The starting design was a 72-residue minibinder, modelled against a DUF1643 domain-containing protein.

Target sequence: MSAVISPCEKYRYLLRRGGNDPLPFVMLNPSTADANTDDPTIRRCLGFAKREGRNGIVVANLYGFRTAYPAQLKSAAAEGFDVVGENNDYYLAMLSQMYPAVVCAWGAGLDDRMRQVRIEKLKRLMTPHCNLLCFGTTREGHPRHPLYLKGDAPLVEFKP

Starting binder sequence: MPLTDDEKIEIGARYVNELREVARRPGTRRAVERVAREIVAQLRAEGHDELAEEFERAYRVLFGDDYPFRPD

Here is the predicted structure of the unmutated complex.
Amino acid sequence: MSAVISPCEKYRYLLRRGGNDPLPFVMLNPSTADANTDDPTIRRCLGFAKREGRNGIVVANLYGFRTAYPAQLKSAAAEGFDVVGENNDYYLAMLSQMYPAVVCAWGAGLDDRMRQVRIEKLKRLMTPHCNLLCFGTTREGHPRHPLYLKGDAPLVEFKP
Amino acid sequence: MPLTDDEKIEIGARYVNELREVARRPGTRRAVERVAREIVAQLRAEGHDELAEEFERAYRVLFGDDYPFRPD
Repeated sequence: MSAVISPCEKYRYLLRRGGNDPLPFVMLNPSTADANTDDPTIRRCLGFAKREGRNGIVVANLYGFRTAYPAQLKSAAAEGFDVVGENNDYYLAMLSQMYPAVVCAWGAGLDDRMRQVRIEKLKRLMTPHCNLLCFGTTREGHPRHPLYLKGDAPLVEFKP
Repeated sequence: MPLTDDEKIEIGARYVNELREVARRPGTRRAVERVAREIVAQLRAEGHDELAEEFERAYRVLFGDDYPFRPD
């Protein structure tokens, strides 16, 4: 059991890879990877988890909607699709109960307003229960996406 | 009365935290599994079948076969 995918298959709320001591992440939205396939982002996350002494990852998202790239998120939202997903906030809340710290890594892509709405919801759901971390931020304060990190990027506190 | 989204989140969060607390001790796998089954049965008895399904899905990913939780 390595992913929670909605019955309609349009949303992925959690992805788990590796062993039983995972490093939890919050990303922007799921790529088309599922329970049985890994993409470069997931492989990069597993590398950082290993560096931090963990043997796996659990991935949740600001948006539950599965896409190949972030521009599809904006297009779908503009067409009136629900890009968050009915249960996405439920899984973010569960993650914050399970783990004392969570790594934010959603990057700088996407419209600033859309991203900020989700960040405010994430803060209300998660920060009463867990600390937020990141591997560094962009100049504008966005937590860097794993594909754009140097291997020695330190894990630090993130204040969104 | 049906549960709001916020009520579902609060109930789910409490139950996940309860399982996490049971799971902090070594050798508690059977106890965690028993408590998870009791939670699902209670949710269904209260008429919250959809929340019970989401809780089961969360449980399978978050607690897996050989979970331990790291203490703080």

The binder's first and third helices lay against the target helix bearing Tyr90, Tyr91, Met94, Gln97 and Met98. Helix 1 presented Ile9, Ala13, Val16 and Arg20, while helix 3 presented Leu51, Glu54, Ala58, Leu62 and Phe63. Binder Val61 and Leu62 also reached the neighbouring target strands, and binder Arg70, in the tail, formed a salt bridge with target Asp21. All structures and binding effects described here were computed, not measured.

## Round 1: Glu54Ile

Glu54Ile, in helix 3, was predicted to stabilize the complex. The glutamate had rested against target Asn87, Tyr90 and Tyr91. Isoleucine kept these contacts and a backbone hydrogen bond to Tyr91, gave up the side-chain bond to it, and reached target Met94. Other contacts shifted too, including a new salt bridge from binder Asp6 to target Lys121. The gain may have come from removing an acid from a partly aromatic patch near target Glu86. This variant became the reference, the best design so far and the base for further mutations.

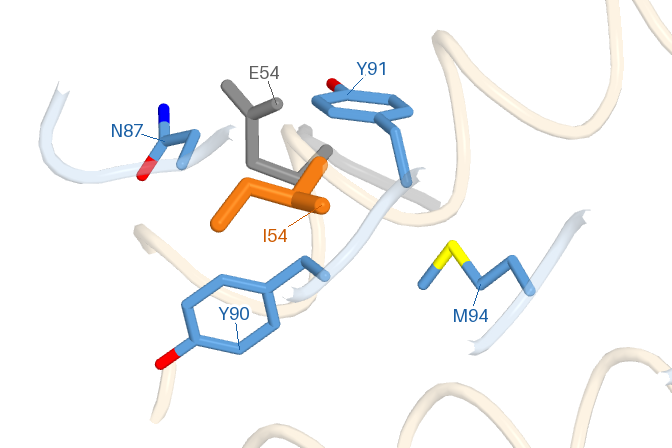
Glu54Ile with target Asn87, Tyr90, Tyr91 and Met94, showing the old side chain in gray, the new one in orange and target residues in blue. The close-ups each come from a single predicted structure, whose polar contacts are dashed; some don't hold up in repeat predictions, and the text doesn't count them.

## Round 2: Asp66Leu

Asp66Leu, in the loop after helix 3, scored far below the reference. Aspartate had lain against target Asn20, which leucine only grazed, although binder Leu62 gained contacts with target Leu14 and Met94. These small changes did not explain so large a drop.

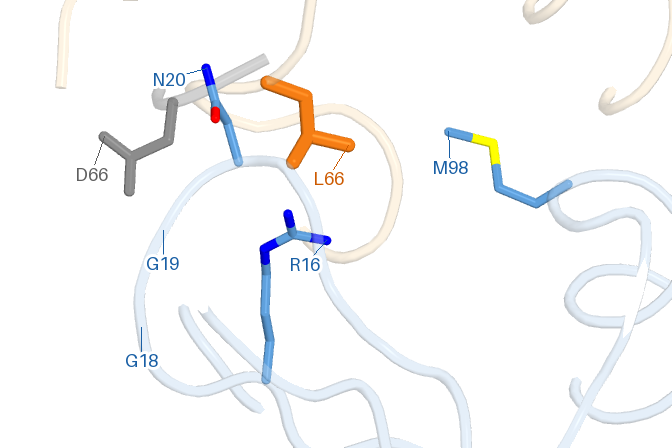
Asp66Leu with target Arg16, Gly18, Gly19, Asn20 and Met98.

## Round 3: Leu62His

With Leu62His, predicted binding was greatly reduced. In helix 3, leucine had touched target Met98 and made a backbone hydrogen bond to target Arg16. The variant could not be placed reliably, leaving its contacts unknown. A polar imidazole was plausibly a poor match for this largely hydrophobic site.

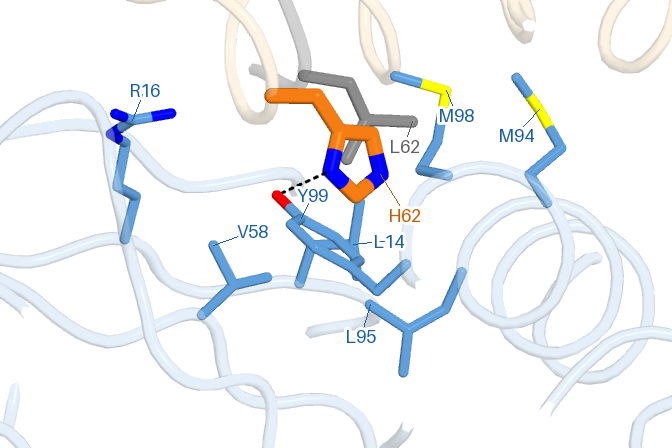
Leu62His among target Leu14, Arg16, Val58, Met94, Leu95, Met98 and Tyr99.

## Round 4: Asp66Ala

The loop mutation Asp66Ala underperformed the reference in silico by a wide margin. Alanine lost the aspartate's contact with target Asn20 and found no lasting replacement, while binder Leu62 picked up target Met94. One lost peripheral contact was a weak explanation for a penalty this large.

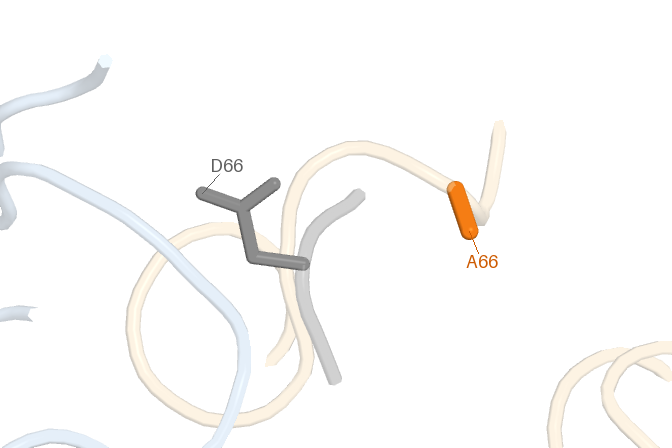
Asp66Ala, with the old binder laid onto the new pose and no target residue near enough to draw.

## Round 5: Ala13Arg

Ala13Arg, in helix 1, was expected to give a stronger binder. Alanine had simply touched target Ala93 and Gln97. Arginine retained both, reached target His129, and hydrogen-bonded to the side chains of target Ser96, Gln97 and His129 and the backbone of target Ala93 and Leu125. This polar network apparently outweighed losses elsewhere, including the salt bridge to target Lys121 and the contact of binder Ile54 with target Met94. The design carrying Glu54Ile and Ala13Arg became the reference.

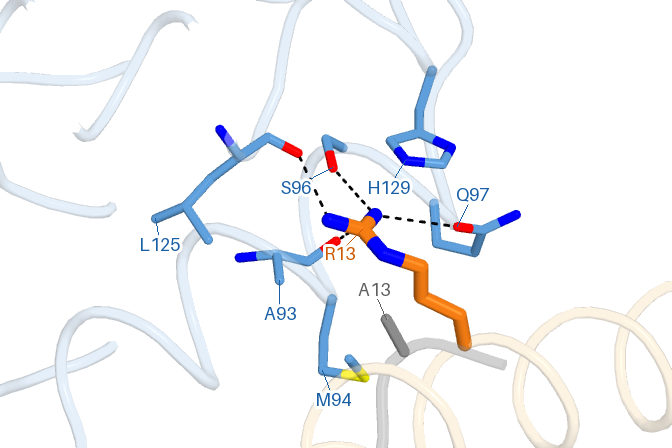
Ala13Arg with target Ala93, Met94, Ser96, Gln97, Leu125 and His129.

## Round 6: Phe63Ser

Phe63Ser, at the end of helix 3, was predicted to destabilize the complex severely. The phenyl ring had covered target Met98, whereas serine merely brushed target Arg16. Binder Phe69 came into contact with Met98, but binder Leu62 lost target Tyr99. Serine probably offered too little nonpolar surface to replace the ring.

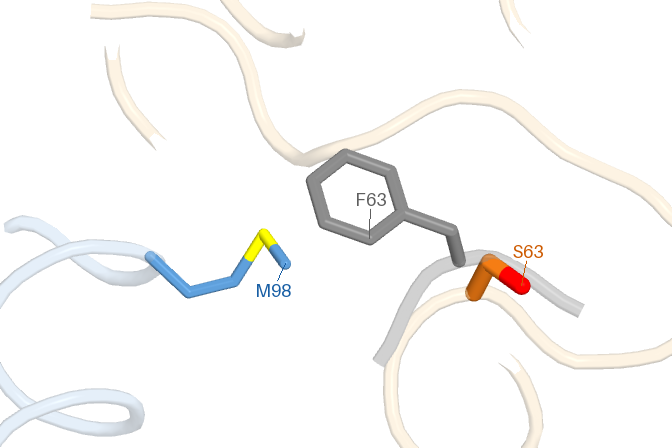
Phe63Ser beside target Met98.

## Round 7: Val16Gly

The helix 1 mutation Val16Gly scored far below the reference. Valine had fitted against target Gln97 and Met98, and glycine made only glancing contact with these and Met94. Binder Ile9 left target Tyr90 for Asp89, and binder Arg13 lost its bonds to target Ala93 and Ser96 while gaining one to target Arg124. Lost packing and glycine's low helix propensity may both have contributed.

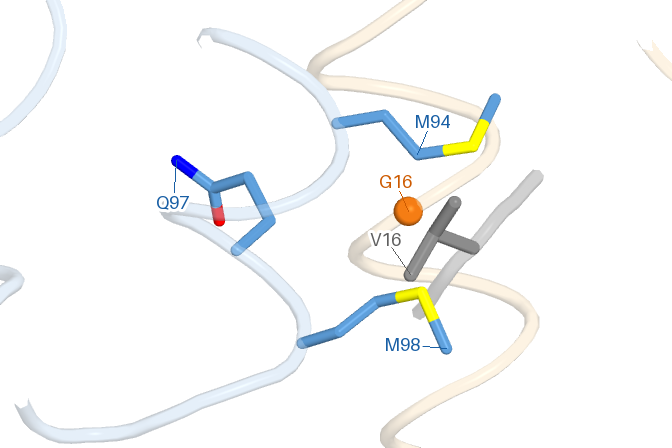
Val16Gly with target Met94, Gln97 and Met98.

## Round 8: Lys8Gln

Predicted binding was reduced by Lys8Gln in helix 1. Glutamine settled against target Tyr90, which lysine had scarcely reached. However, binder Arg13 lost its hydrogen bonds to target Ala93 and Ser96, and target Met94 exchanged binder Leu62 for Ile54 and Phe55. Closer local packing may thus have come at the expense of the fit elsewhere.

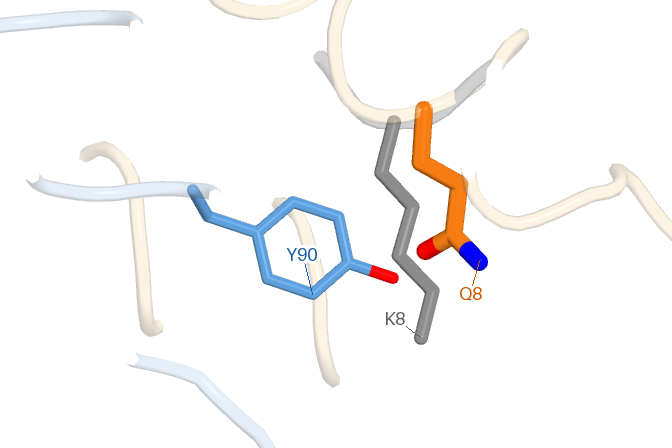
Lys8Gln beside target Tyr90.

## Round 9: Phe63Gln

The Phe63Gln variant was expected to be a much weaker binder. The ring's packing against target Met98 gave way to marginal contacts with that residue and target Arg16. Glutamine is longer than serine yet also fared badly, suggesting that the position needed hydrophobic surface as well as reach.

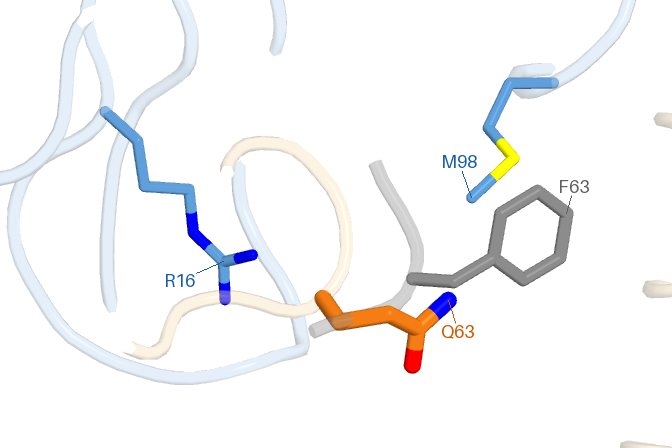
Phe63Gln with target Arg16 and Met98.

## Round 10: Ile9Glu

Ile9Glu, in helix 1, heavily underperformed in silico. Isoleucine had sat against target Tyr90 and Ala93, and no dependable arrangement of the complex emerged for glutamate. A likely cause was the cost of burying a carboxylate on a nonpolar patch near target Asp89.

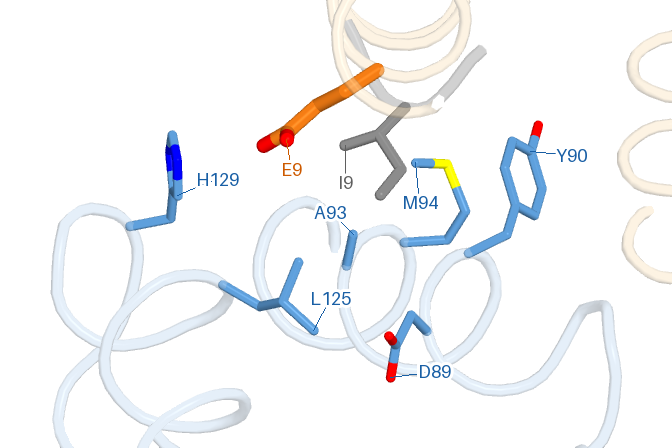
Ile9Glu laid onto the earlier design's pose, with target Asp89, Tyr90, Ala93, Met94, Leu125 and His129.

## Round 11: Leu62Ile

Leu62Ile was predicted to destabilize the complex greatly. Leucine had contacted target Met94, Met98 and Tyr99. Isoleucine kept only Met98, added target Leu14 and lost the backbone hydrogen bond to target Arg16. Because the two are similarly hydrophobic isomers, the result pointed to shape, with branching next to the backbone probably fitting poorly.

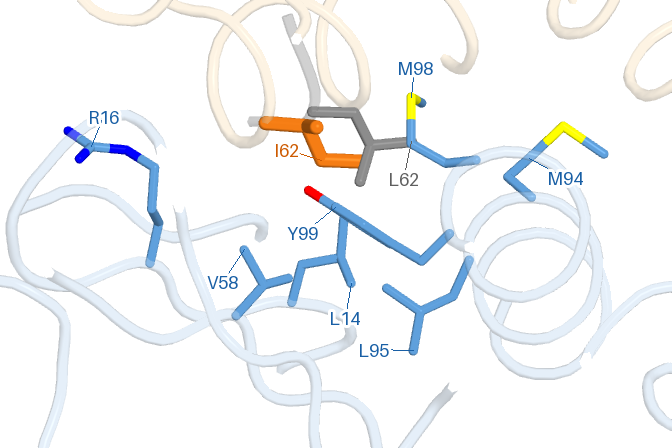
Leu62Ile among target Leu14, Arg16, Val58, Met94, Leu95, Met98 and Tyr99.

## Round 12: Phe63Trp

Phe63Trp left predicted binding essentially unchanged. The indole lay against target Met98 as the phenyl ring had, and binder Asp66 gained a hydrogen bond to target Asn20. A larger, mostly nonpolar ring appeared to do the same job, and the reference kept phenylalanine.

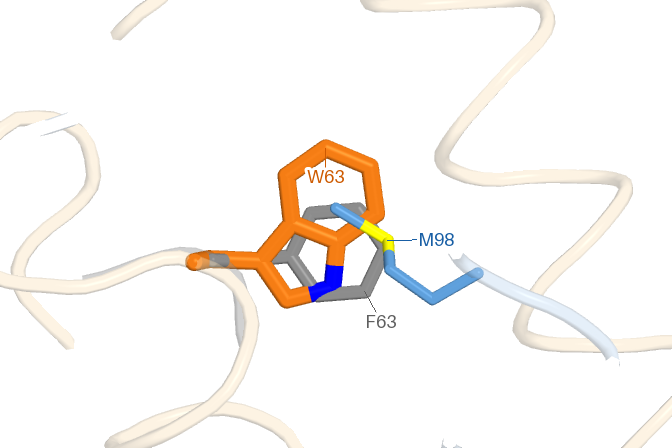
Phe63Trp beside target Met98.

## Round 13: Arg13Gln

Arg13Gln scored about level with the reference and was not adopted. Glutamine reproduced arginine's packing and its hydrogen bonds to target Ala93, Ser96, Leu125 and His129, losing only the bond to target Gln97. Reach and hydrogen bonding therefore seemed to matter more here than positive charge.

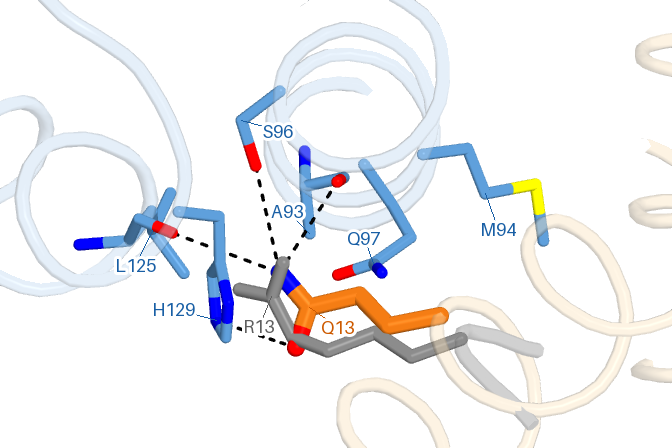
Arg13Gln with target Ala93, Met94, Ser96, Gln97, Leu125 and His129.

## Round 14: Phe63Tyr

Predicted binding was sharply reduced by Phe63Tyr. Unlike phenylalanine, tyrosine held no consistent contact with Met98 or any other target residue. Neighbouring binder Leu62 lost its backbone bond to target Arg16 and its packing with target Met94 and Tyr99. Since the bulkier tryptophan was tolerated, the hydroxyl at the ring's tip was a likelier cause than size.

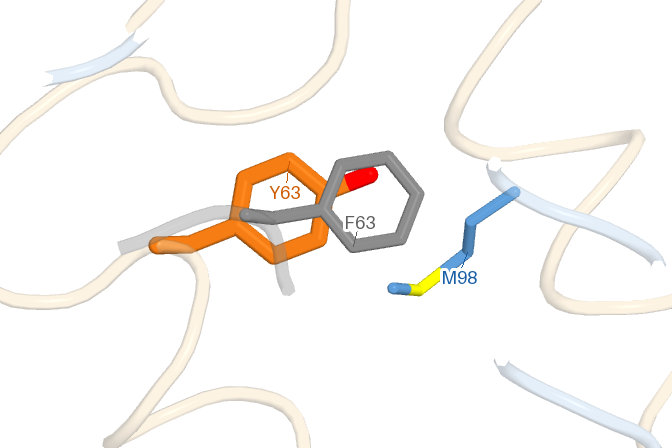
Phe63Tyr beside target Met98.

## Round 15: Asp66Ala

Asp66Ala, now made on the reference containing Arg13, performed about as well as that reference in silico and was not retained. As in round 4, the contact with target Asn20 disappeared, but this time no large penalty followed. Binder Arg13 may have made the loop less important, or the predictions may simply have varied. The contacts did not settle which.

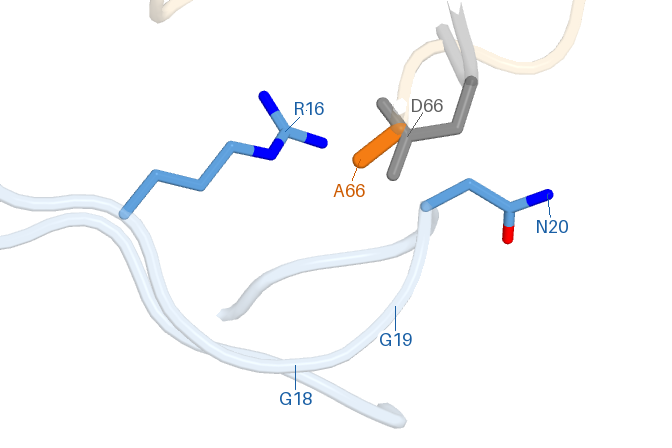
Asp66Ala with target Arg16, Gly18, Gly19 and Asn20.

## Round 16: Ile54Arg

Ile54Arg was predicted to leave the stability of the complex about the same. Arginine preserved the packing with target Tyr90 and the backbone bond to Tyr91, adding a salt bridge with target Glu86 and a hydrogen bond to Asn87. The lack of a net gain was consistent with removal of glutamate having been the main benefit at this position. Isoleucine stayed in the reference.

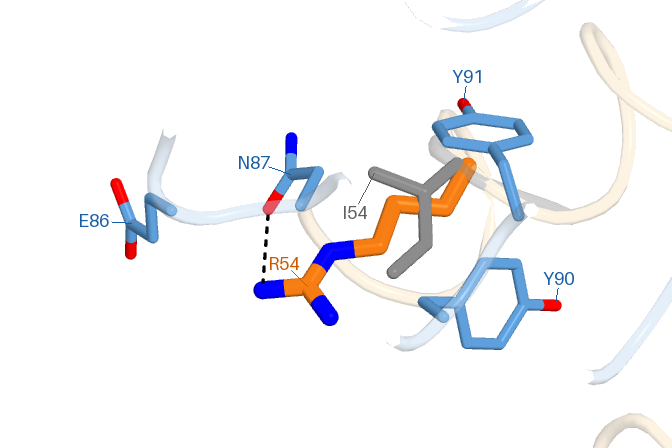
Ile54Arg with target Glu86, Asn87, Tyr90 and Tyr91.

## Round 17: Asn17Ser

The helix 1 variant Asn17Ser was expected to bind about as strongly as the reference and was not carried forward. Asparagine had both touched and hydrogen-bonded to target Gln97, which the shorter serine hardly reached. Binder Arg13 lost its bond to target Ala93, while binder Ala58 gained target Met94. The asparagine's hydrogen bond appeared dispensable.

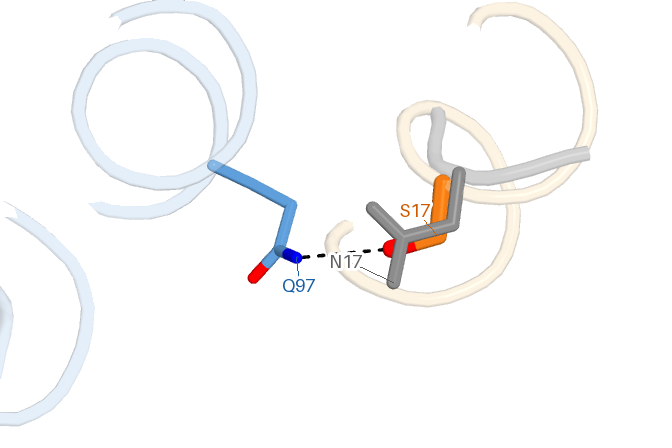
Asn17Ser beside target Gln97.

## Round 18: Glu50Asp

With Glu50Asp in helix 3, predicted binding was effectively unchanged, and the reference was kept. Glutamate had been close to the similarly charged target Glu86, whereas aspartate made no persistent target contact. Any repulsion relieved was probably minor.

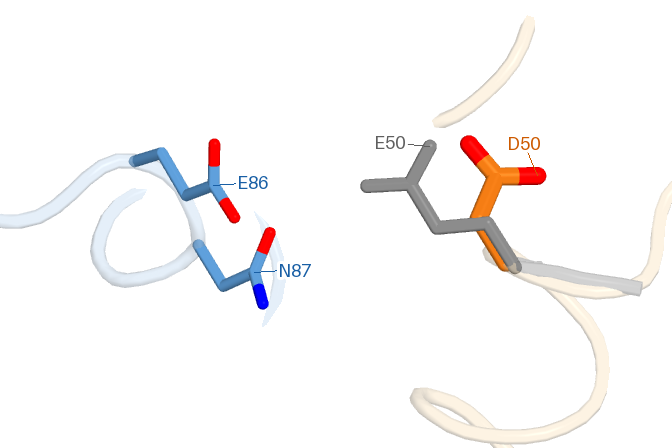
Glu50Asp with target Glu86 and Asn87.

## Final design and target preferences

The best design overall was that of round 5, combining Ala13Arg and Glu54Ile. It scored above the starting design, and its interface was predicted with confidence.

Final binder sequence: MPLTDDEKIEIGRRYVNELREVARRPGTRRAVERVAREIVAQLRAEGHDELAEIFERAYRVLFGDDYPFRPD

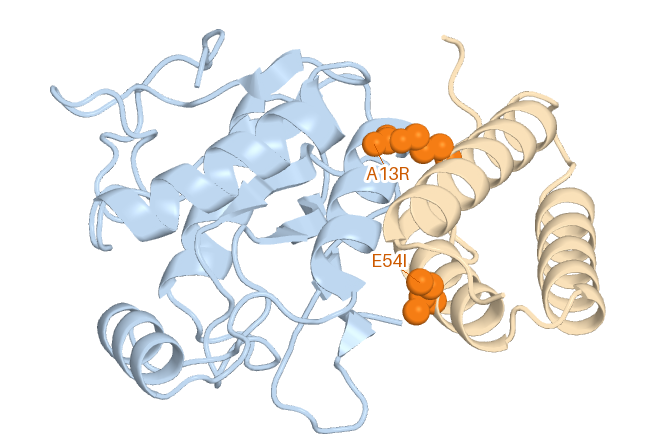
The final complex, with the target in pale blue, the binder in pale orange and the Ala13Arg and Glu54Ile side chains as orange spheres.

The predictions favored closely fitted hydrophobic side chains along the target helix from Tyr90 to Met98. On the binder, these were isoleucine at position 9, valine at 16, leucine at 62, and phenylalanine or tryptophan at 63. They also favored a long hydrogen-bonding residue, arginine or glutamine, at binder position 13 to engage target Ser96, His129 and the nearby backbone. At binder position 54, isoleucine was preferred to glutamate, and arginine served about as well.

Binder positions 17 and 50 tolerated the shorter residues tried, while lysine was preferred to glutamine at 8. Aspartate was the safest choice at 66, although the evidence for alanine was mixed. The predictions argued strongly against an acid at 9, glycine at 16, histidine or isoleucine at 62, and polar-tipped side chains at 63, tyrosine included.